Designing a minibinder against nitrogen regulatory protein P-II 1

The surface this binder covered on nitrogen regulatory protein P-II 1, from Pseudomonadota, consisted of an exposed strand edge, the sheet face beside it, and an adjoining stretch of loop and short helix. The effects described here were not measured, but were derived by evaluating the interface in computer-predicted structures.

Target sequence: MKEIKAIIQPKRLERIRDAFRNLPGFPGMTILKVQGCSGHQGLERHNSLRAELTEFSDKVRLEIVTPDEHVTEIVKLIHQHAYSGKQGDGLLWVTEVGEVHRLSLPPN

Starting binder, 81 residues: HLSLEERLRRFMRRLIEALEEDADRGEIPPYYLKDFFYVEETKELTMVFEDDDGTTVVVEQRVDNFDDIDRYIDEVIRRLQ

The binder's first strand paired with the target's edge, with K34, F36 and Y38 making backbone hydrogen bonds to target G39, C37 and Q35. Its first helix gathered E5, L8, R9 and M12 around target F56. Its second and third strands lay across target R61, L91 and W93.

1. R9→F, in the binder's first helix, ranked lower than the starting design. The arginine had hydrogen-bonded to the backbone of target A51, E52 and T54 while resting against F56. Phenylalanine kept only the F56 contact. Its ring cannot donate hydrogen bonds to backbone carbonyls, which probably explained the drop. The start remained the running best.

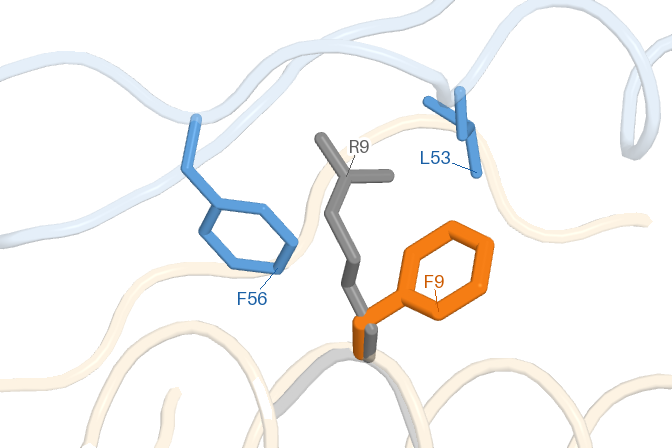
R9→F near target L53 and F56, with the old binder laid onto the new pose, the old side chain gray, the new one orange and target residues blue. Each close-up shows one of several predicted models, with close polar atoms joined by dashes; the text goes by what most predictions agree on, which may be fewer bonds.

2. A23→L with V39→I was predicted to be neutral and was not kept. Binder A23, in the helix, had only grazed target R45, and leucine found no lasting partner. On the first strand, isoleucine retained target L32 and V34 and also reached R61. Contacts lost by binder F37 and E60 may have offset that gain.

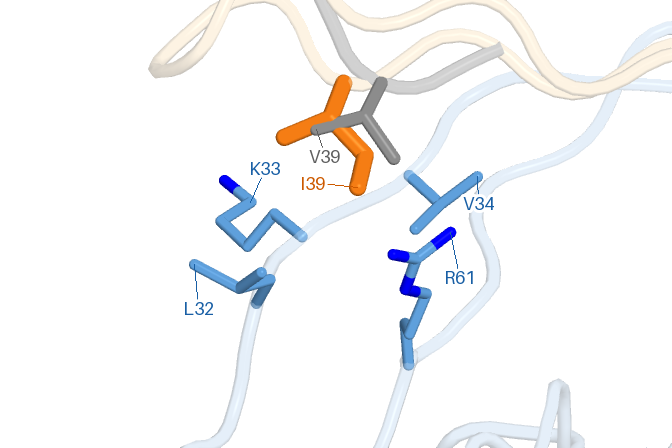
V39→I beside target L32, K33, V34 and R61.

3. L4→T, L33→Q and T46→G together were predicted to be strongly deleterious. The complex could not be modelled reliably, leaving only the old contacts to go on. Binder L4 and L33 had contributed little, whereas T46 had hydrogen-bonded to target R61 and lain against W93. Glycine removes that side chain and tends to destabilize strands, making it a plausible but unproven cause.

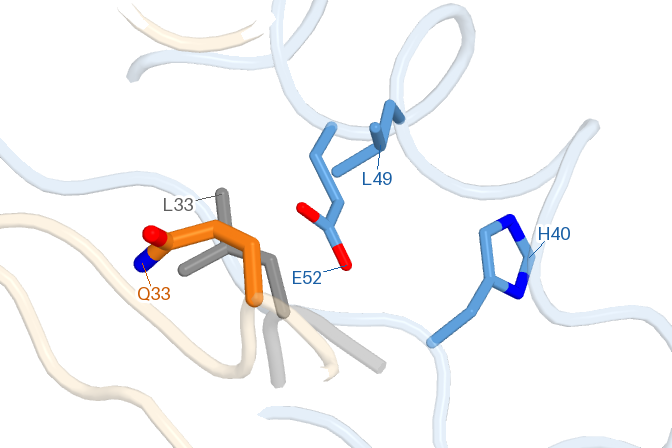
L33→Q with target H40, L49 and E52.

4. Combining K34→Q with E60→R was predicted to impair binding. Glutamine kept the backbone pairing with target G39 but lost H40. On the binder's third strand, E60 had formed salt bridges with target K5 and R61 and a hydrogen bond with W93, while arginine merely brushed W93. A positive charge probably sat poorly beside those basic residues, although neither substitution was tried alone.

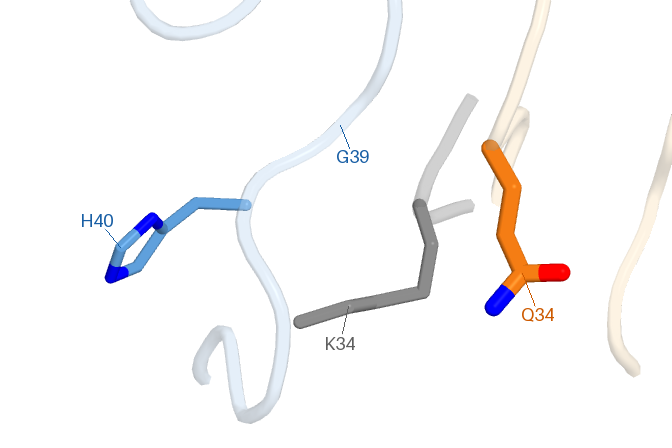
K34→Q next to target G39 and H40.

5. K34→M alone was predicted to be beneficial and became the running best. Methionine preserved the backbone pairing with target G39 and exchanged the H40 contacts for one with S48. The binder's helix also gained contacts, R9 and R13 with target A51 and M12 with L49, though M12 left C37. An uncharged, flexible side chain may have let this target segment settle closer.

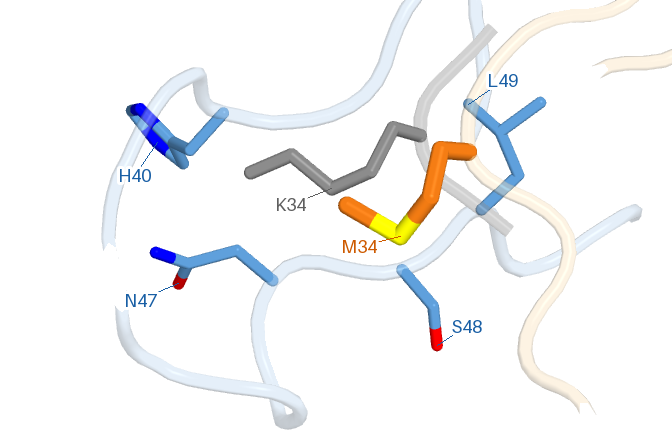
K34→M among target H40, N47, S48 and L49.

6. The candidate carrying R9→Y and M34→Y ranked far lower than the running best. No trustworthy binding arrangement emerged. Tyrosine was unlikely to reproduce the bonds from binder R9 to the backbone of target A51 and T54, and a rigid ring at position 34 may have crowded the region around target S48. Their separate effects remained unknown.

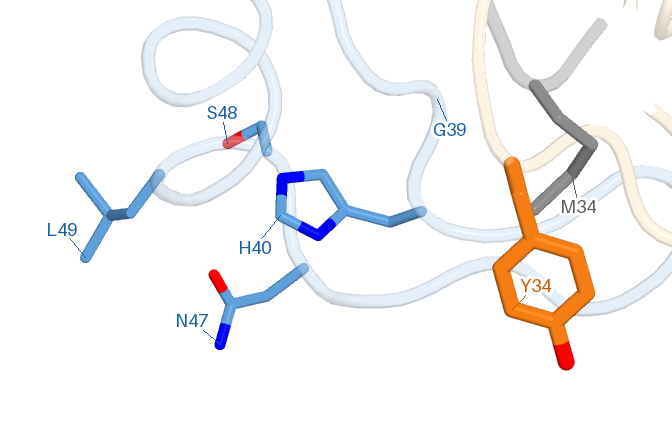
M34→Y with target G39, H40, N47, S48 and L49.

7. I16→E, M34→K and D35→E were together expected to reduce affinity. Binder E16 reached target R50, and E35 held target S38 just as aspartate had. The restored lysine traded the S48 contact for hydrogen bonds to the backbone of target E44 and N47. Undoing the earlier methionine gain was a likely contributor, despite the added polar contacts.

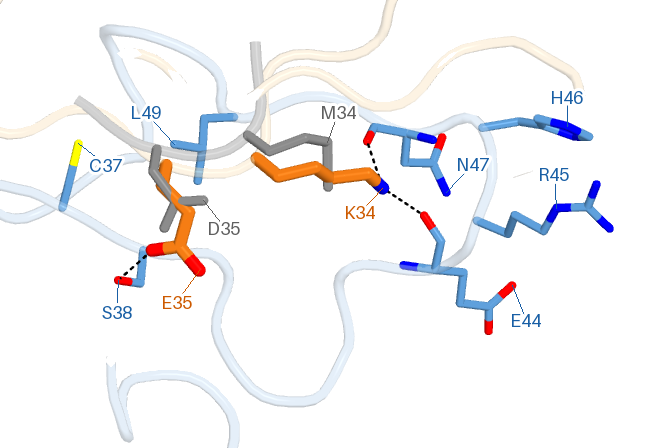
M34→K and D35→E near target C37, S38, E44, R45 and N47.

8. E40→A, in a binder loop, was predicted to be harmful. Both side chains only skimmed target K33, so the local contacts did not explain the result. Farther away, binder R9 and R13 lost their packing against target A51, and M12 lost L49, which suggested an indirect effect.

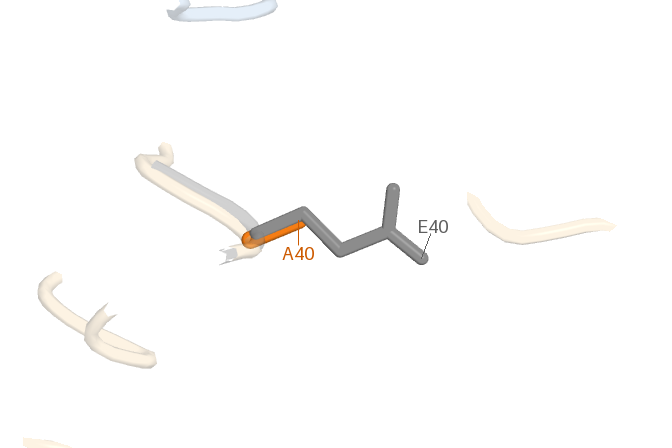
E40→A, with no target residue near enough to be drawn.

9. L8→P was predicted to impair binding severely. Proline still touched target F56, as leucine had, but binder R9 and R13 lost their hold on target A51. Proline lacks the backbone amide hydrogen that a helix uses for bonding, so it probably distorted the first helix and displaced its neighbors.

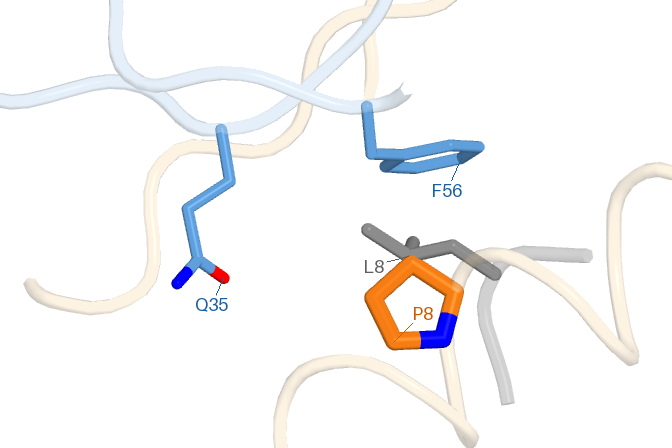
L8→P beside target Q35 and F56.

10. With M12→Q, the design ranked lower. The methionine had projected from the helix into a nonpolar cluster of target L49, A51 and F56. Glutamine instead met E52 and hydrogen-bonded to the L53 backbone, while binder R9 and R13 lost target A51. The new polar bond apparently did not repay the lost hydrophobic packing.

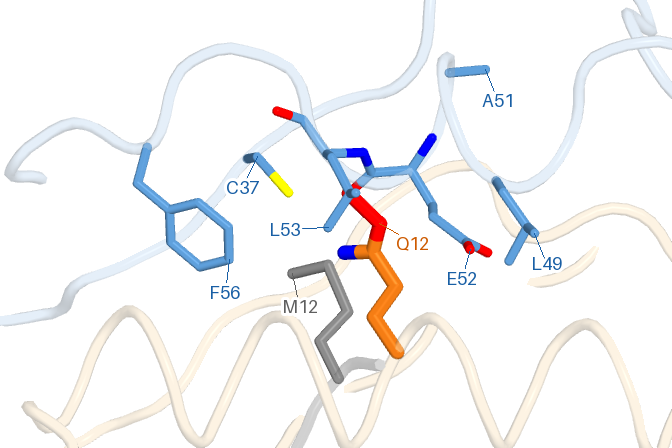
M12→Q among target C37, L49, A51, E52, L53 and F56.

11. L8→A, Y32→M and Y38→R were predicted to be deleterious as a set. Alanine still met target F56, and arginine kept the backbone pairing with Q35. Binder position 32 moved from target S48 to G42 and R45. Although binder E40 and V48 gained contacts, R9 lost target A51 and M12 lost L49. A less well seated helix was one possible explanation.

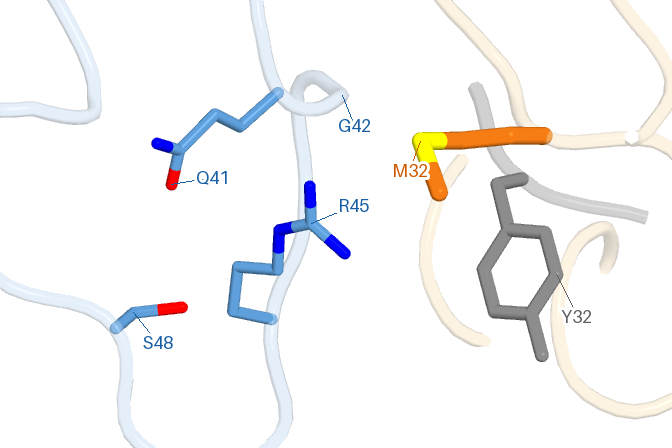
Y32→M near target Q41, G42, R45 and S48.

12. D52→W was expected to reduce affinity. This binder loop aspartate had lain at the fringe of target R45, and tryptophan made no consistent contact. Removing a negative charge near the arginine may have mattered. The binder's helix also lost packing with target A51 and L49, while regaining C37. The K34→M design remained the running best.

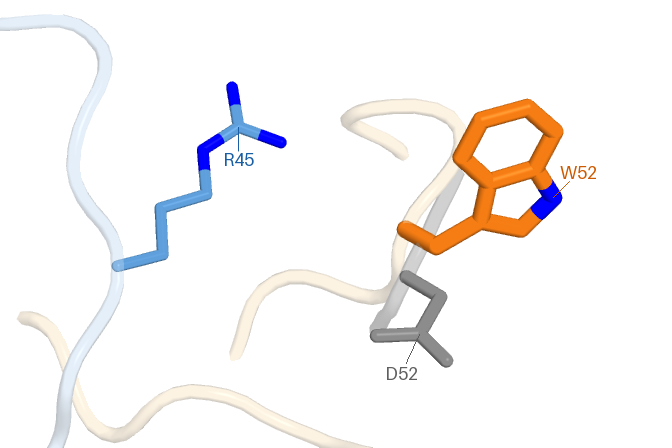
D52→W with target R45.

13. E5→K, V39→T and T42→I together were predicted to improve binding, and all were carried forward. Binder K5 lay against target F56 as the glutamate had. T39 kept target L32 and V34 and added R61, while I42 offered L32 a more hydrophobic loop side chain. Binder L33 gained backbone pairing and packing with target L43, although some helix contacts with A51 and L49 disappeared. No single substitution could be credited.

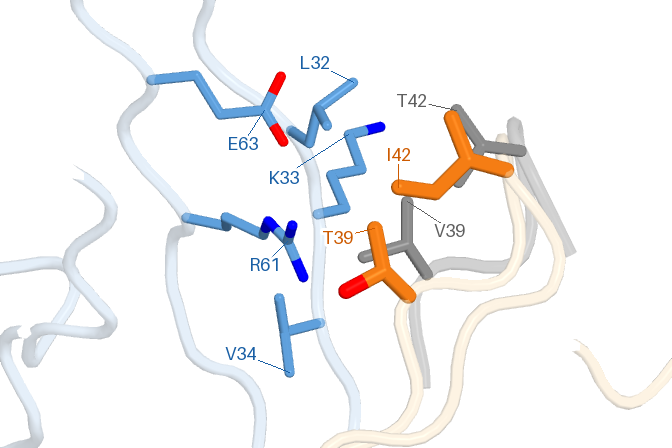
V39→T and T42→I beside target L32, K33, V34, R61 and E63.

14. L33→A with E60→D ranked lower than the new running best. Alanine lost both the backbone pairing and the packing with target L43. Aspartate retained the salt bridges to target K5 and R61, but the shorter side chain no longer lay against W93. Either loss could have outweighed the helix's new contacts with target L53.

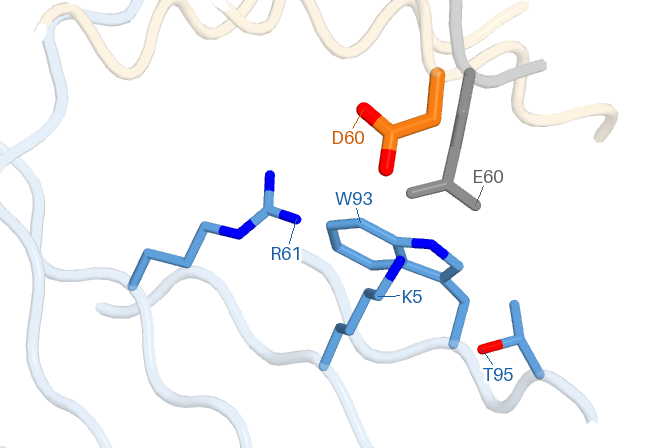
E60→D near target K5, R61, W93 and T95.

15. E20→D, E40→R and E44→A were predicted to be harmless but offered no gain, and were not kept. Binder positions 20 and 40 stayed peripheral. Alanine at 44 gave up a salt bridge with target R61, and contacts with target L43 and W93 were also lost, while binder F37 gained target K59. That salt bridge seemed dispensable in this combination.

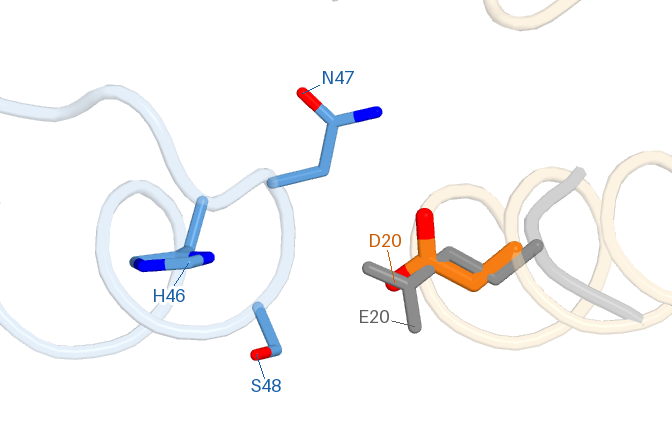
E20→D alongside target H46, N47 and S48.

16. T46→V with E60→I was expected to enhance affinity, and this candidate became the running best. These residues, on the binder's second and third strands, gave up a hydrogen bond to target R61 and salt bridges to target K5 and R61, yet both stayed against W93. Valine and isoleucine favor strands and cost less to bury than polar groups, so the pair probably made a better cover for the tryptophan.

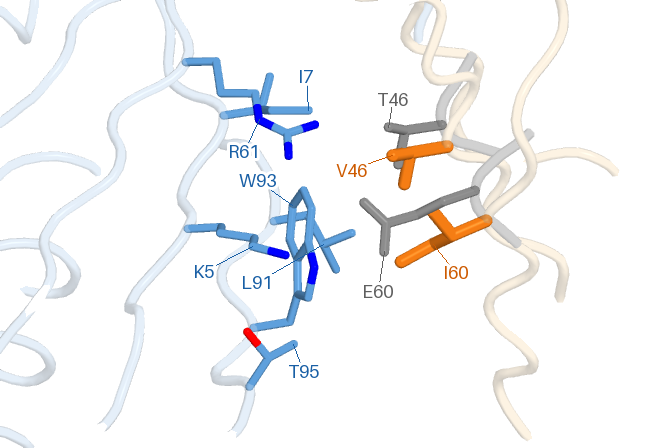
T46→V and E60→I facing target K5, I7, R61, L91, W93 and T95.

17. M12→L, R13→D and M34→Q left the ranking essentially unchanged and were not adopted. Leucine kept target F56 and exchanged C37 and T54 for L53, preserving a nonpolar contact. Binder position 13 switched its salt bridge from target E52 to R50. Glutamine held the G39 backbone pairing and hydrogen-bonded to target Q87. The replacement contacts may have roughly balanced those lost.

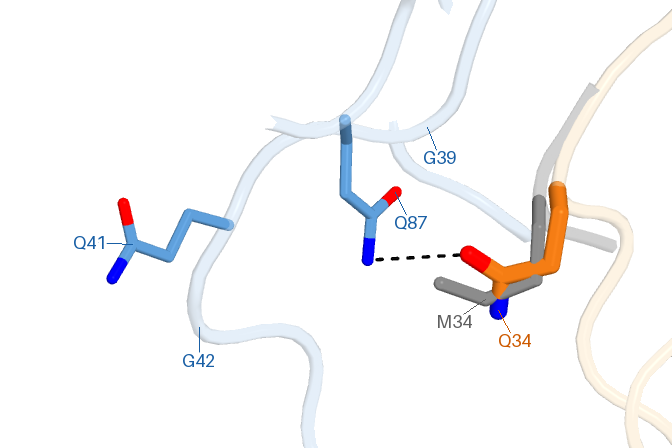
M34→Q near target G39, Q41, G42 and Q87.

18. I16→V, F36→H and F37→V were predicted to be very harmful. The binder shifted on the target, and V16 lost target N47. Binder F36 had paired with target C37 and touched F56, whereas histidine paired with G39. V37 kept target I7 but exchanged G36 and K59 for S38 and L91, and binder T39 and I42 left L32. The phenylalanines had probably helped hold the strand in register.

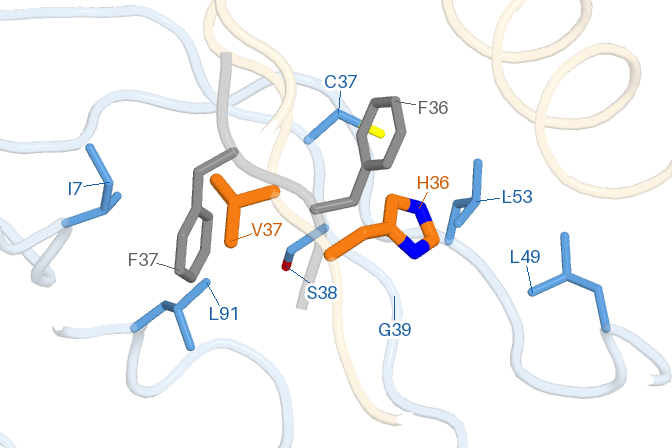
F37→V and F36→H with target I7, C37, S38, G39, L49, L53 and L91.

19. L4→N with E41→D was predicted to be neutral, and the running best stood. Binder L4 had only brushed target Q35, and asparagine made no persistent contact. In the loop, either acidic residue at position 41 remained at the margin of target L32. Both positions appeared too peripheral for these changes to matter.

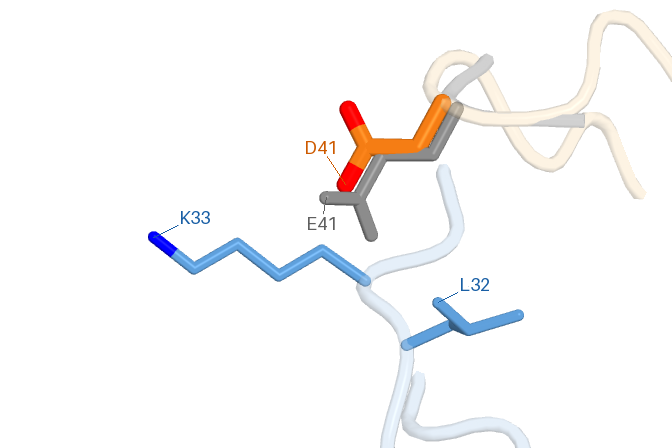
E41→D beside target L32 and K33.

The best design overall was candidate 16, carrying E5→K, K34→M, V39→T, T42→I, T46→V and E60→I. It ranked far higher than the start, and its interface was predicted with confidence.

Final sequence: HLSLKERLRRFMRRLIEALEEDADRGEIPPYYLMDFFYTEEIKELVMVFEDDDGTTVVVIQRVDNFDDIDRYIDEVIRRLQ

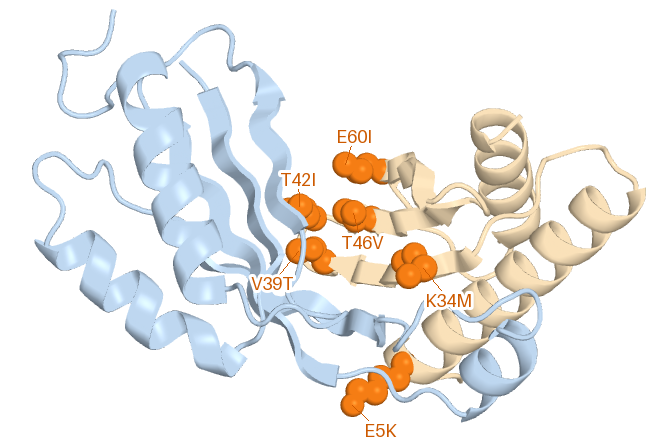
The whole final complex, with the target pale blue, the binder pale orange and the side chains that differ from the start as orange spheres.

For this target, the predictions favored a binder strand paired through positions 34, 36 and 38 with target G39, C37 and Q35, with phenylalanines retained at 36 and 37. Methionine outranked lysine at 34, and glutamine was tolerated there in one combination. Across the sheet, they favored branched hydrophobic residues at binder 46 and 60 over target W93, with V48 against L91. Binder T39 and I42, which arrived together with K5, covered target L32.

Around target F56, the predictions favored an intact helix with leucine at 8, a nonpolar side chain at 12, and arginine over an aromatic residue at 9, although R9 was not among the final contacts. They disfavored proline in that helix, alanine at binder 40 and tryptophan at binder 52. Combinations that put glycine at 46, placed arginine or aspartate at 60, or replaced both strand phenylalanines also ranked lower.